The target is an acetyltransferase from Pseudomonadaceae.

Target sequence: MSMNDATVRHDENAHRYVLNVNGQDLGFAEYREEGPRQVFTHTEVDPSLAGQGMGSRLIHESLDDARRRGKRVVPVCGFVADYVSKHPDWNDIIDTPSP

Starting minibinder sequence: MKVKEVKLRVGNLTYILRRDEENDSFYFMIYNEETDEFDGLATRIKLKEFERFYEKYKELNIKEFFKEFLKLQMKKYKSKRYREGFRELLERID

Co-folded model of the target and the binder:
């Protein structure tokens, strides 16, 4: 019935938000810490999840956690940058990457 | 290279190769037209690798161009699950 058992956990030691689907870790959003900023550098989602919206789910949960923790987000990763451009409600916590 | 993006609509999905300005690369992702959300397949190609690929296949129609791209991904990854995922995307084009 509910086969979409997806969760996102924050693995602080690995500097990753990890997407788990049906008990399997099938994606992550990786960042580096720069004081009050989480700089998102790489996002991966297993291609078996194509068409299921899991990438957006992963980023939404990641940004929600960053906001709750009072962090700023720097979208260096192109996927995260694309996500936030489509969802401007996140602009209050977004810093632009330096040139 | 002047190309910033290449797209192919496949049913309810749009396959996208888009330039990642910050990382000197292209990334591949899928946009779901029915749900209006990105899917986030973050396979990457270094800019120079994509340039060679693009120059080799740019004269193909867009469907054949994306088929060659997906075949390249299938050769690139050792994981059976990744290869099967890319194969499914390839098969949807026809």
């Amino acid at each position: 019935m509910s086969m979409n058992d997806a969760t996102v956990r924050h693995d602080e030691n690995a500097h990753r938000y990890v997407l788990n689907v049906n008990g399997q870790d099938l994606g992550f959003a990786e960042y580096r810490e720069e004081g009050p900023r989480q700089v998102f550098t790489h996002t991966e989602v297993d291609p078996s999840l194509a068409g299921q919206g899991m990438g957006s789910r992963l980023i939404h949960e990641s940004l929600d956690d960053a906001r709750r923790r009072g962090k700023r987000v720097v979208p260096v990763c192109g996927f995260v940058a694309d996500y936030v451009s489509k969802h401007p409600d996140w602009n209050d916590i977004i810093d632009t990457p330096s040139p | 290279m002047k190309v910033k993006e290449v797209k192919l609509r496949v049913g309810n999905l749009t396959y996208i190769l888009r330039r990642d300005e910050e990382n000197d690369s292209f990334y591949f992702m899928i946009y779901n037209e029915e749900t209006d959300e990105f899917d986030g397949l973050a396979t990457r190609i270094k800019l120079k690798e994509f340039e060679r690929f693009y120059e080799k296949y740019k004269e193909l129609n867009i469907k054949e161009f994306f088929k060659e791209f997906l075949k390249l991904q299938m050769k690139k990854y050792k994981s059976k699950r990744y290869r099967e995922g890319f194969r499914e995307l390839l098969e949807r084009i026809d």

All structures and effects on binding described here are computed predictions, and none has been tested experimentally.

In this binder, Y27V is predicted to reduce binding greatly. Tyr27, on the binder's third strand, rests against target Gly78 and Asp82 and hydrogen-bonds to both, reaching the glycine through its backbone. With valine, the binder cannot be placed reliably on the target, which suggests that the long aromatic side chain is an anchor. Tyrosine stays.

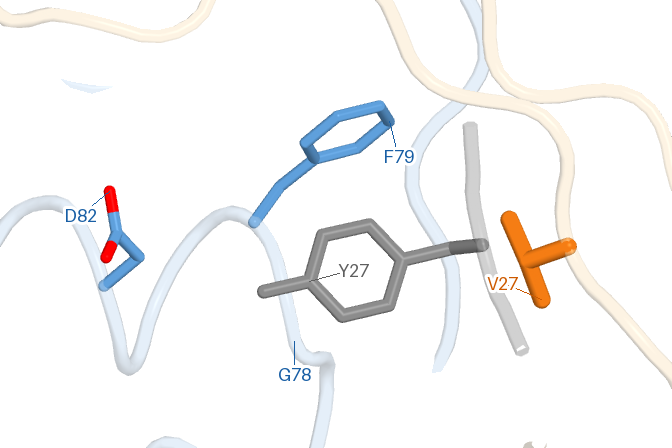
Y27V beside target Gly78, Phe79 and Asp82, with the old side chain in gray, the new one in orange and target residues in blue. These views use one predicted model apiece and draw its polar contacts as dashes; the text goes by what most predictions agree on, which may be fewer bonds.

Following N23Q, the target is expected to be bound better than by the starting design. The binder's loop residue Asn23 only grazes target Thr41, Val76 and Cys77, whereas glutamine lies against Thr41 and Val76 and hydrogen-bonds to the Thr41 backbone. Its extra methylene probably brings the amide within reach. Binder Arg44 also gains contact with target His42, and the mutation is carried forward.

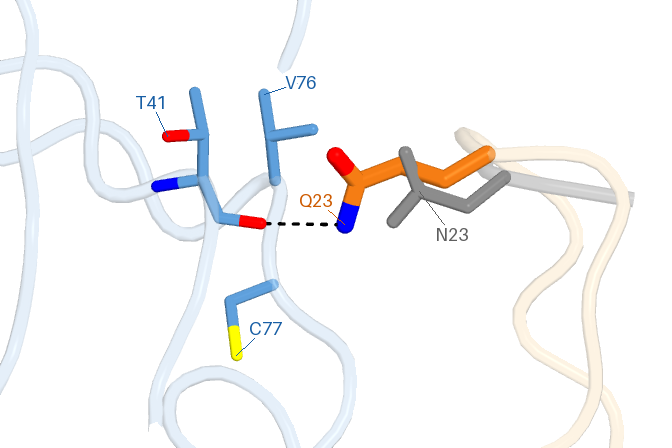
N23Q with target Thr41, Val76 and Cys77.

Variant G40P, modeled against the target, shows essentially no change in affinity. Gly40, on the binder's fourth strand, has little contact in the best design so far. Proline meets target Thr43 and Phe79 and forms a backbone hydrogen bond with Val45. Losses elsewhere, including the contact of binder Gln23 with target Thr41, may offset these gains, and glycine is retained.

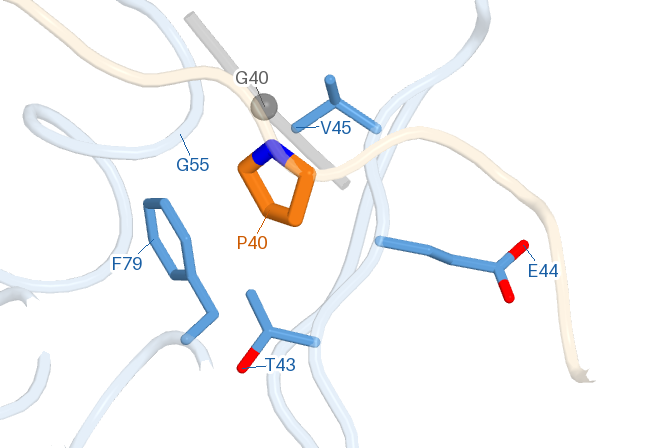
G40P with target Thr43, Glu44, Val45, Gly55 and Phe79.

The next design models E22Y, which appears to enhance predicted binding. Glutamate in this binder loop touches only target Pro97, while tyrosine covers Val76 as well. An aromatic ring plausibly suits this nonpolar patch better than a carboxylate does. The mutation is kept alongside N23Q.

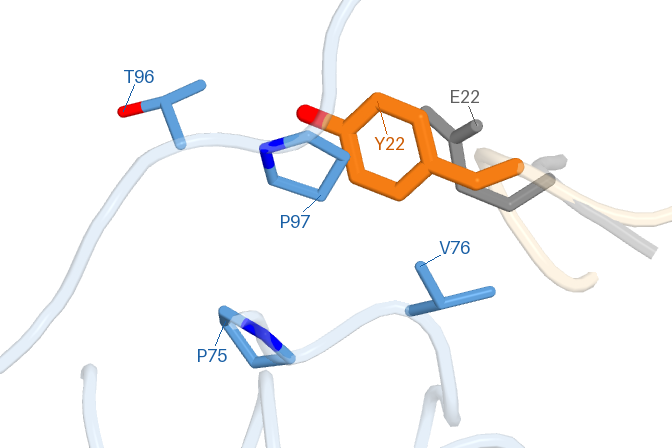
E22Y with target Pro75, Val76, Thr96 and Pro97.

The T43G change is predicted to help binding. Neither residue at this binder loop position makes lasting contact with the target, so the effect seems indirect. Glycine permits backbone conformations that threonine disfavors, and may let neighboring Ala42 form its new backbone hydrogen bond with target Val45. Binder Tyr27 also reaches target Phe79, and binder Arg81 bonds to target Ser48. T43G joins the best design so far.

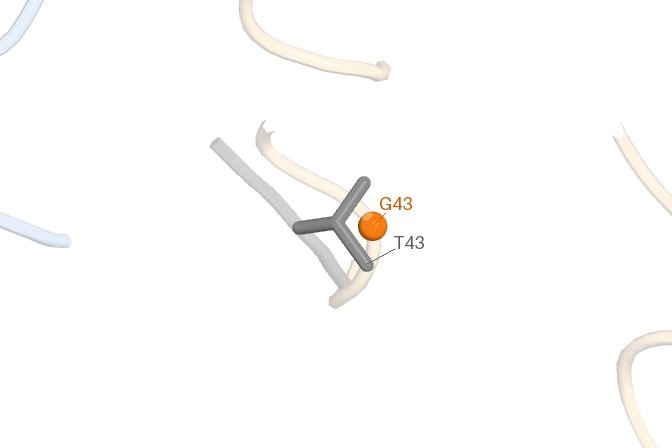
T43G, with no target residue near enough to be drawn.

Compared with the best design so far, D39P produces much looser modeled binding. Asp39, on the binder's fourth strand, hydrogen-bonds to the target backbone from Gly51 through Gly55, a glycine-rich stretch whose amides are likely to cradle a carboxylate. Proline touches target Ala50 and Gly51 but keeps only a backbone bond to Gly55. Nonpolar contact apparently cannot replace the polar network, and the mutation is dropped.

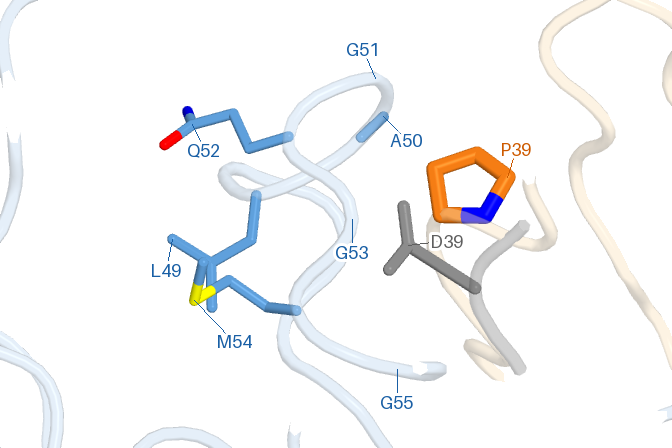
D39P with the target stretch from Leu49 to Gly55.

In this binder, G85E sharply reduces predicted binding. Gly85, in the binder's third helix, sits just off target Pro47 and Ser48. Glutamate presses against both, but binder Arg81 loses its packing with target Leu26 and Asp46, and binder Leu89 leaves target Ala50. The added bulk may push the helix away, and glycine stays.

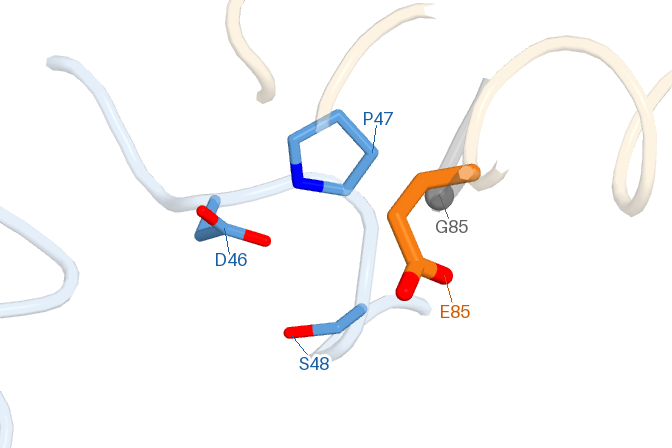
G85E with target Asp46, Pro47 and Ser48.

Following G40A, the target is expected to be bound about as well as by the best design so far. Binder Gly40 by now has a backbone hydrogen bond to target Val45. Alanine preserves it and adds contact with target Thr43 and Phe79. As with proline, filling this space brings no evident benefit, and the mutation is not adopted.

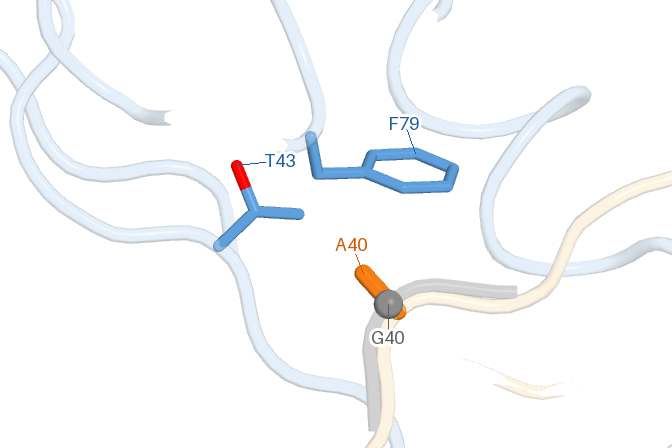
G40A with target Thr43 and Phe79.

Variant Y82F shows little change in computed affinity. In the binder's third helix, phenylalanine gives up the tyrosine's hydrogen bond to target Glu44 but still lies against Asp46 and Pro47. The hydroxyl therefore seems dispensable, although tyrosine is retained.

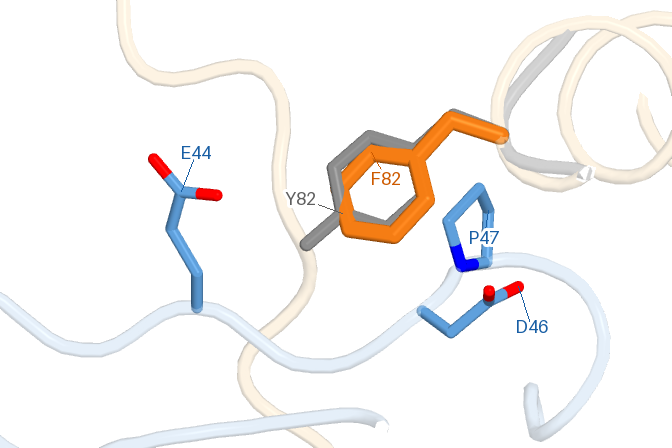
Y82F with target Glu44, Asp46 and Pro47.

Modeled next is R44D, which appears to leave predicted binding unaffected. Both arginine and aspartate in this binder loop touch target His42 and hydrogen-bond to it. Histidine can donate or accept such a bond, which may explain why reversing the charge is tolerated. Arginine remains.

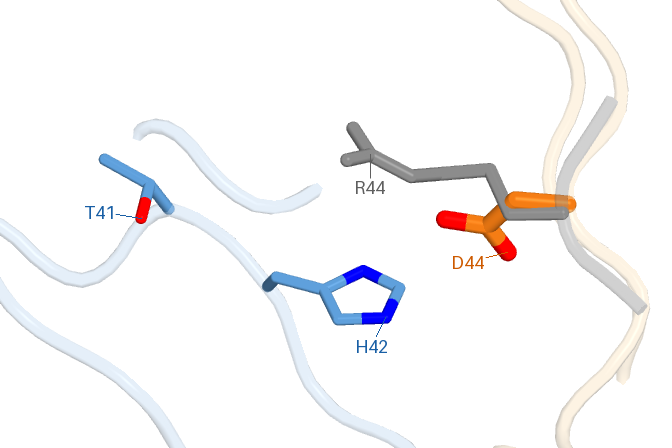
R44D with target Thr41 and His42.

The M29I change is neutral for predicted binding. Met29, on the binder's third strand, leans on target Phe79, while the shorter, branched isoleucine hardly reaches either Phe79 or Asp82. This contact seems to contribute little, and the mutation is set aside.

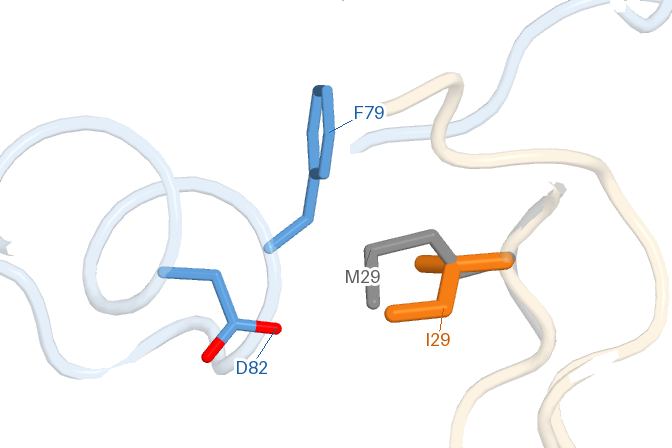
M29I with target Phe79 and Asp82.

Relative to the best design so far, Y27L produces far looser computed binding. Leucine still touches target Gly78, but lacks the tyrosine's contacts with Phe79 and Asp82 and its hydrogen bonds to Gly78 and Asp82. Binder Asp39 also loses its bonds to target Met54 and Gly55. Together with the valine result, this suggests that a smaller aliphatic group cannot substitute for the phenol ring, so tyrosine is kept.

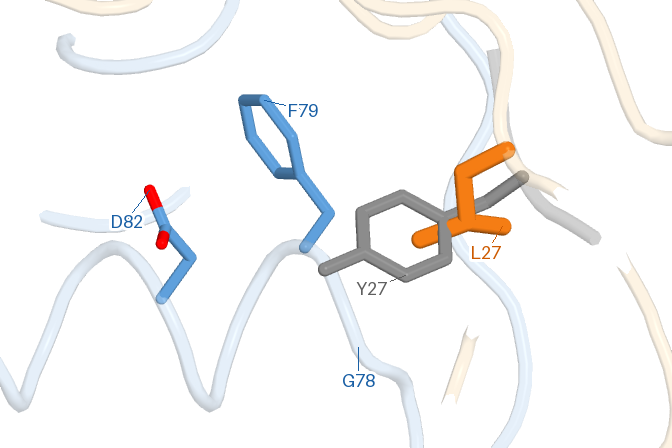
Y27L with target Gly78, Phe79 and Asp82.

In this binder, R18H is predicted to reduce binding. Arg18, on the binder's second strand, forms a salt bridge with target Asp82, whereas histidine has no persistent partner. Being shorter and mostly uncharged, it probably cannot maintain the ion pair. The mutation is discarded.

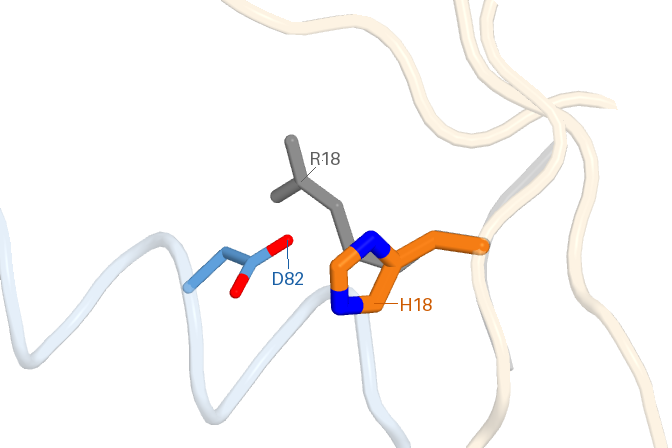
R18H with target Asp82.

After Y31T, the target is expected to be bound about as well as before. Tyr31, on the binder's third strand, hydrogen-bonds to target Lys86 in the starting design but only brushes it in the best design so far. Threonine makes no stable contact, and there is apparently little left to lose. Tyrosine stays.

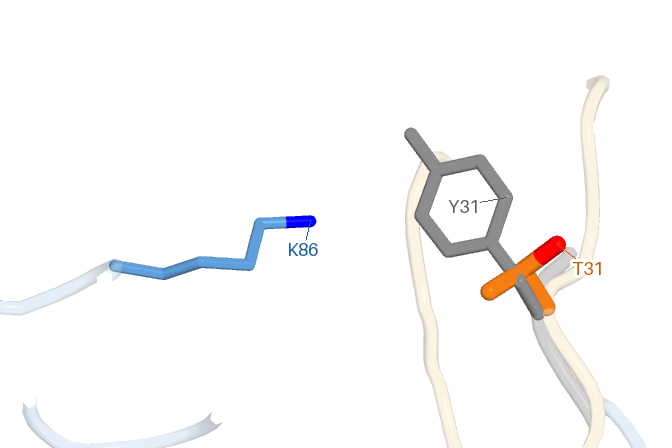
Y31T with target Lys86.

Variant A42E, modeled against the target, shows a loss in affinity. Both residues at this binder loop position touch target Glu44 and make the backbone bond to Val45. Glutamate, however, brings its negative charge close to that of Glu44, making repulsion the likely cause. Alanine is retained.

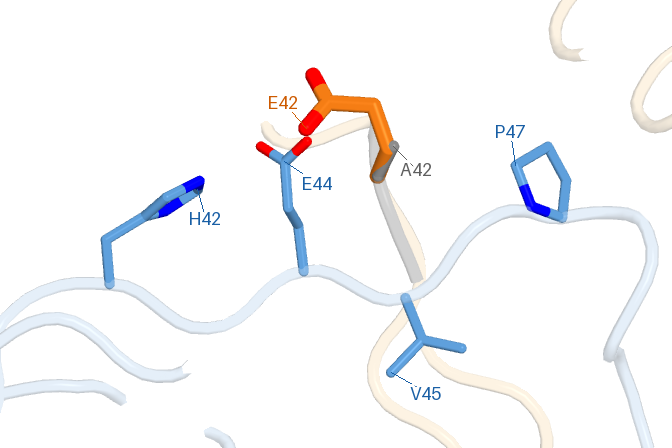
A42E with target His42, Glu44, Val45 and Pro47.

The mutation modeled in this case is L41V, and it leaves predicted binding largely unaffected. The binder's loop residue Leu41 nestles against target Val45, Pro47 and Ala50, and valine keeps the latter two contacts. A smaller hydrophobic side chain seems sufficient, but it offers no advantage and is not carried forward.

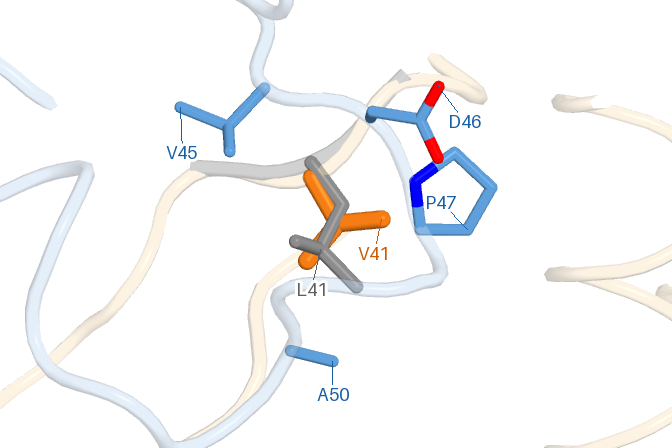
L41V with target Val45, Asp46, Pro47 and Ala50.

The D36E change is computed to be neutral for binding. Asp36, on the binder's fourth strand, forms a salt bridge with target Lys86, which the longer glutamate scarcely contacts. This ion pair appears less important than the one between binder Arg18 and target Asp82. Aspartate remains.

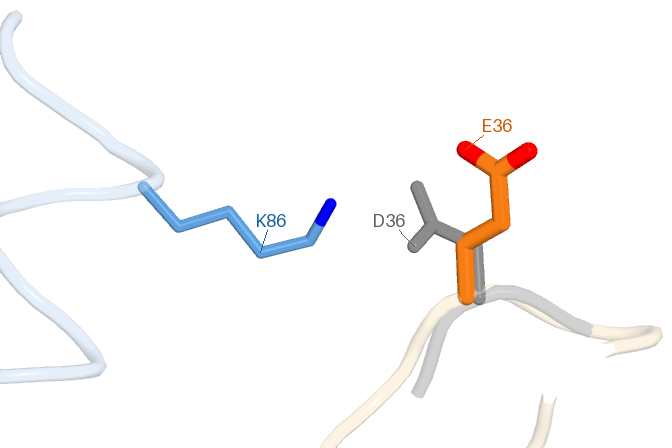
D36E with target Lys86.

Compared with the best design so far, F38G produces roughly equivalent predicted binding. Glycine removes the ring that extends from the binder's fourth strand to target Phe79, Tyr83 and Lys86, but the backbone hydrogen bonds to target Ser56 survive. Binder Tyr27 also loses its hydrogen bond to target Asp82, while binder Met29 gains contact there. The contacts do not fully explain why so large a deletion is tolerated. Phenylalanine is kept.

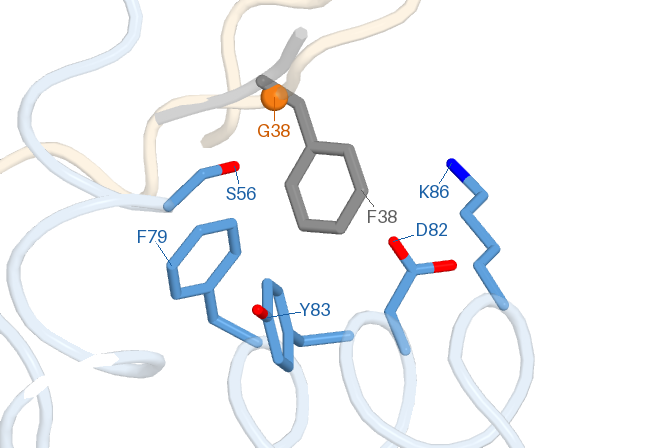
F38G with target Ser56, Phe79, Asp82, Tyr83 and Lys86.

In this binder, G85S reduces modeled binding. Unlike glycine, serine in the third helix sits firmly against target Pro47 and Ser48, and it hydrogen-bonds to Asp46 and the Ser48 backbone. Binder Leu89 meanwhile loses contact with target Ala50. The penalty is smaller than with glutamate, consistent with crowding that grows with side-chain size and outweighs the new bonds. Glycine is retained.

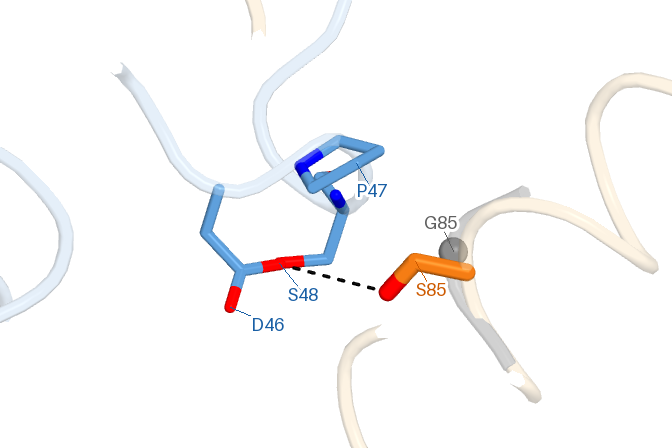
G85S with target Asp46, Pro47 and Ser48.

The best design overall combines E22Y, N23Q and T43G. It is predicted to bind far better than the starting design, and its interface is modeled with confidence.

Final sequence: MKVKEVKLRVGNLTYILRRDEYQDSFYFMIYNEETDEFDGLAGRIKLKEFERFYEKYKELNIKEFFKEFLKLQMKKYKSKRYREGFRELLERID

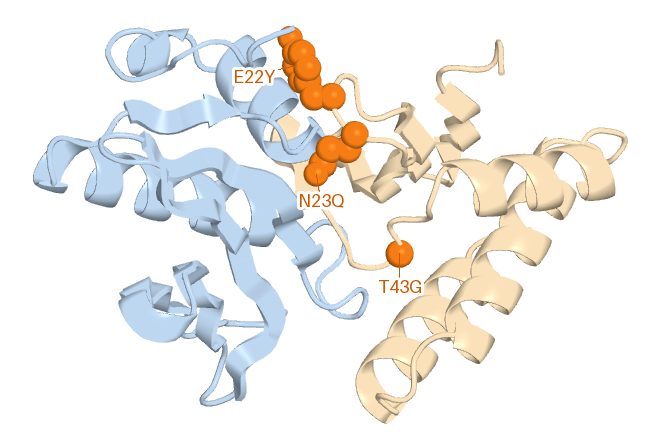
The final complex, with the target in pale blue, the binder in pale orange and the side chains changed by E22Y, N23Q and T43G as orange spheres.

Against this target, the predictions favor a binder anchored by Tyr27, which covers target Gly78, Phe79 and Asp82, and by Asp39, which engages the target backbone from Gly51 to Gly55. Binder position 18 is best served by arginine, long and positive enough to pair with target Asp82. The predictions also reward tyrosine at binder position 22, over target Val76 and Pro97, and glutamine at 23, reaching the target Thr41 backbone. Glycine is favored at binder position 43, probably for backbone freedom, and at 85, probably for close approach. Binder positions 29, 31, 36, 38, 40, 41, 44 and 82 each tolerate the substitutions tried. The models disfavor smaller aliphatic residues at binder position 27, proline at 39, histidine at 18, added bulk at 85 and a negative charge at 42 beside target Glu44.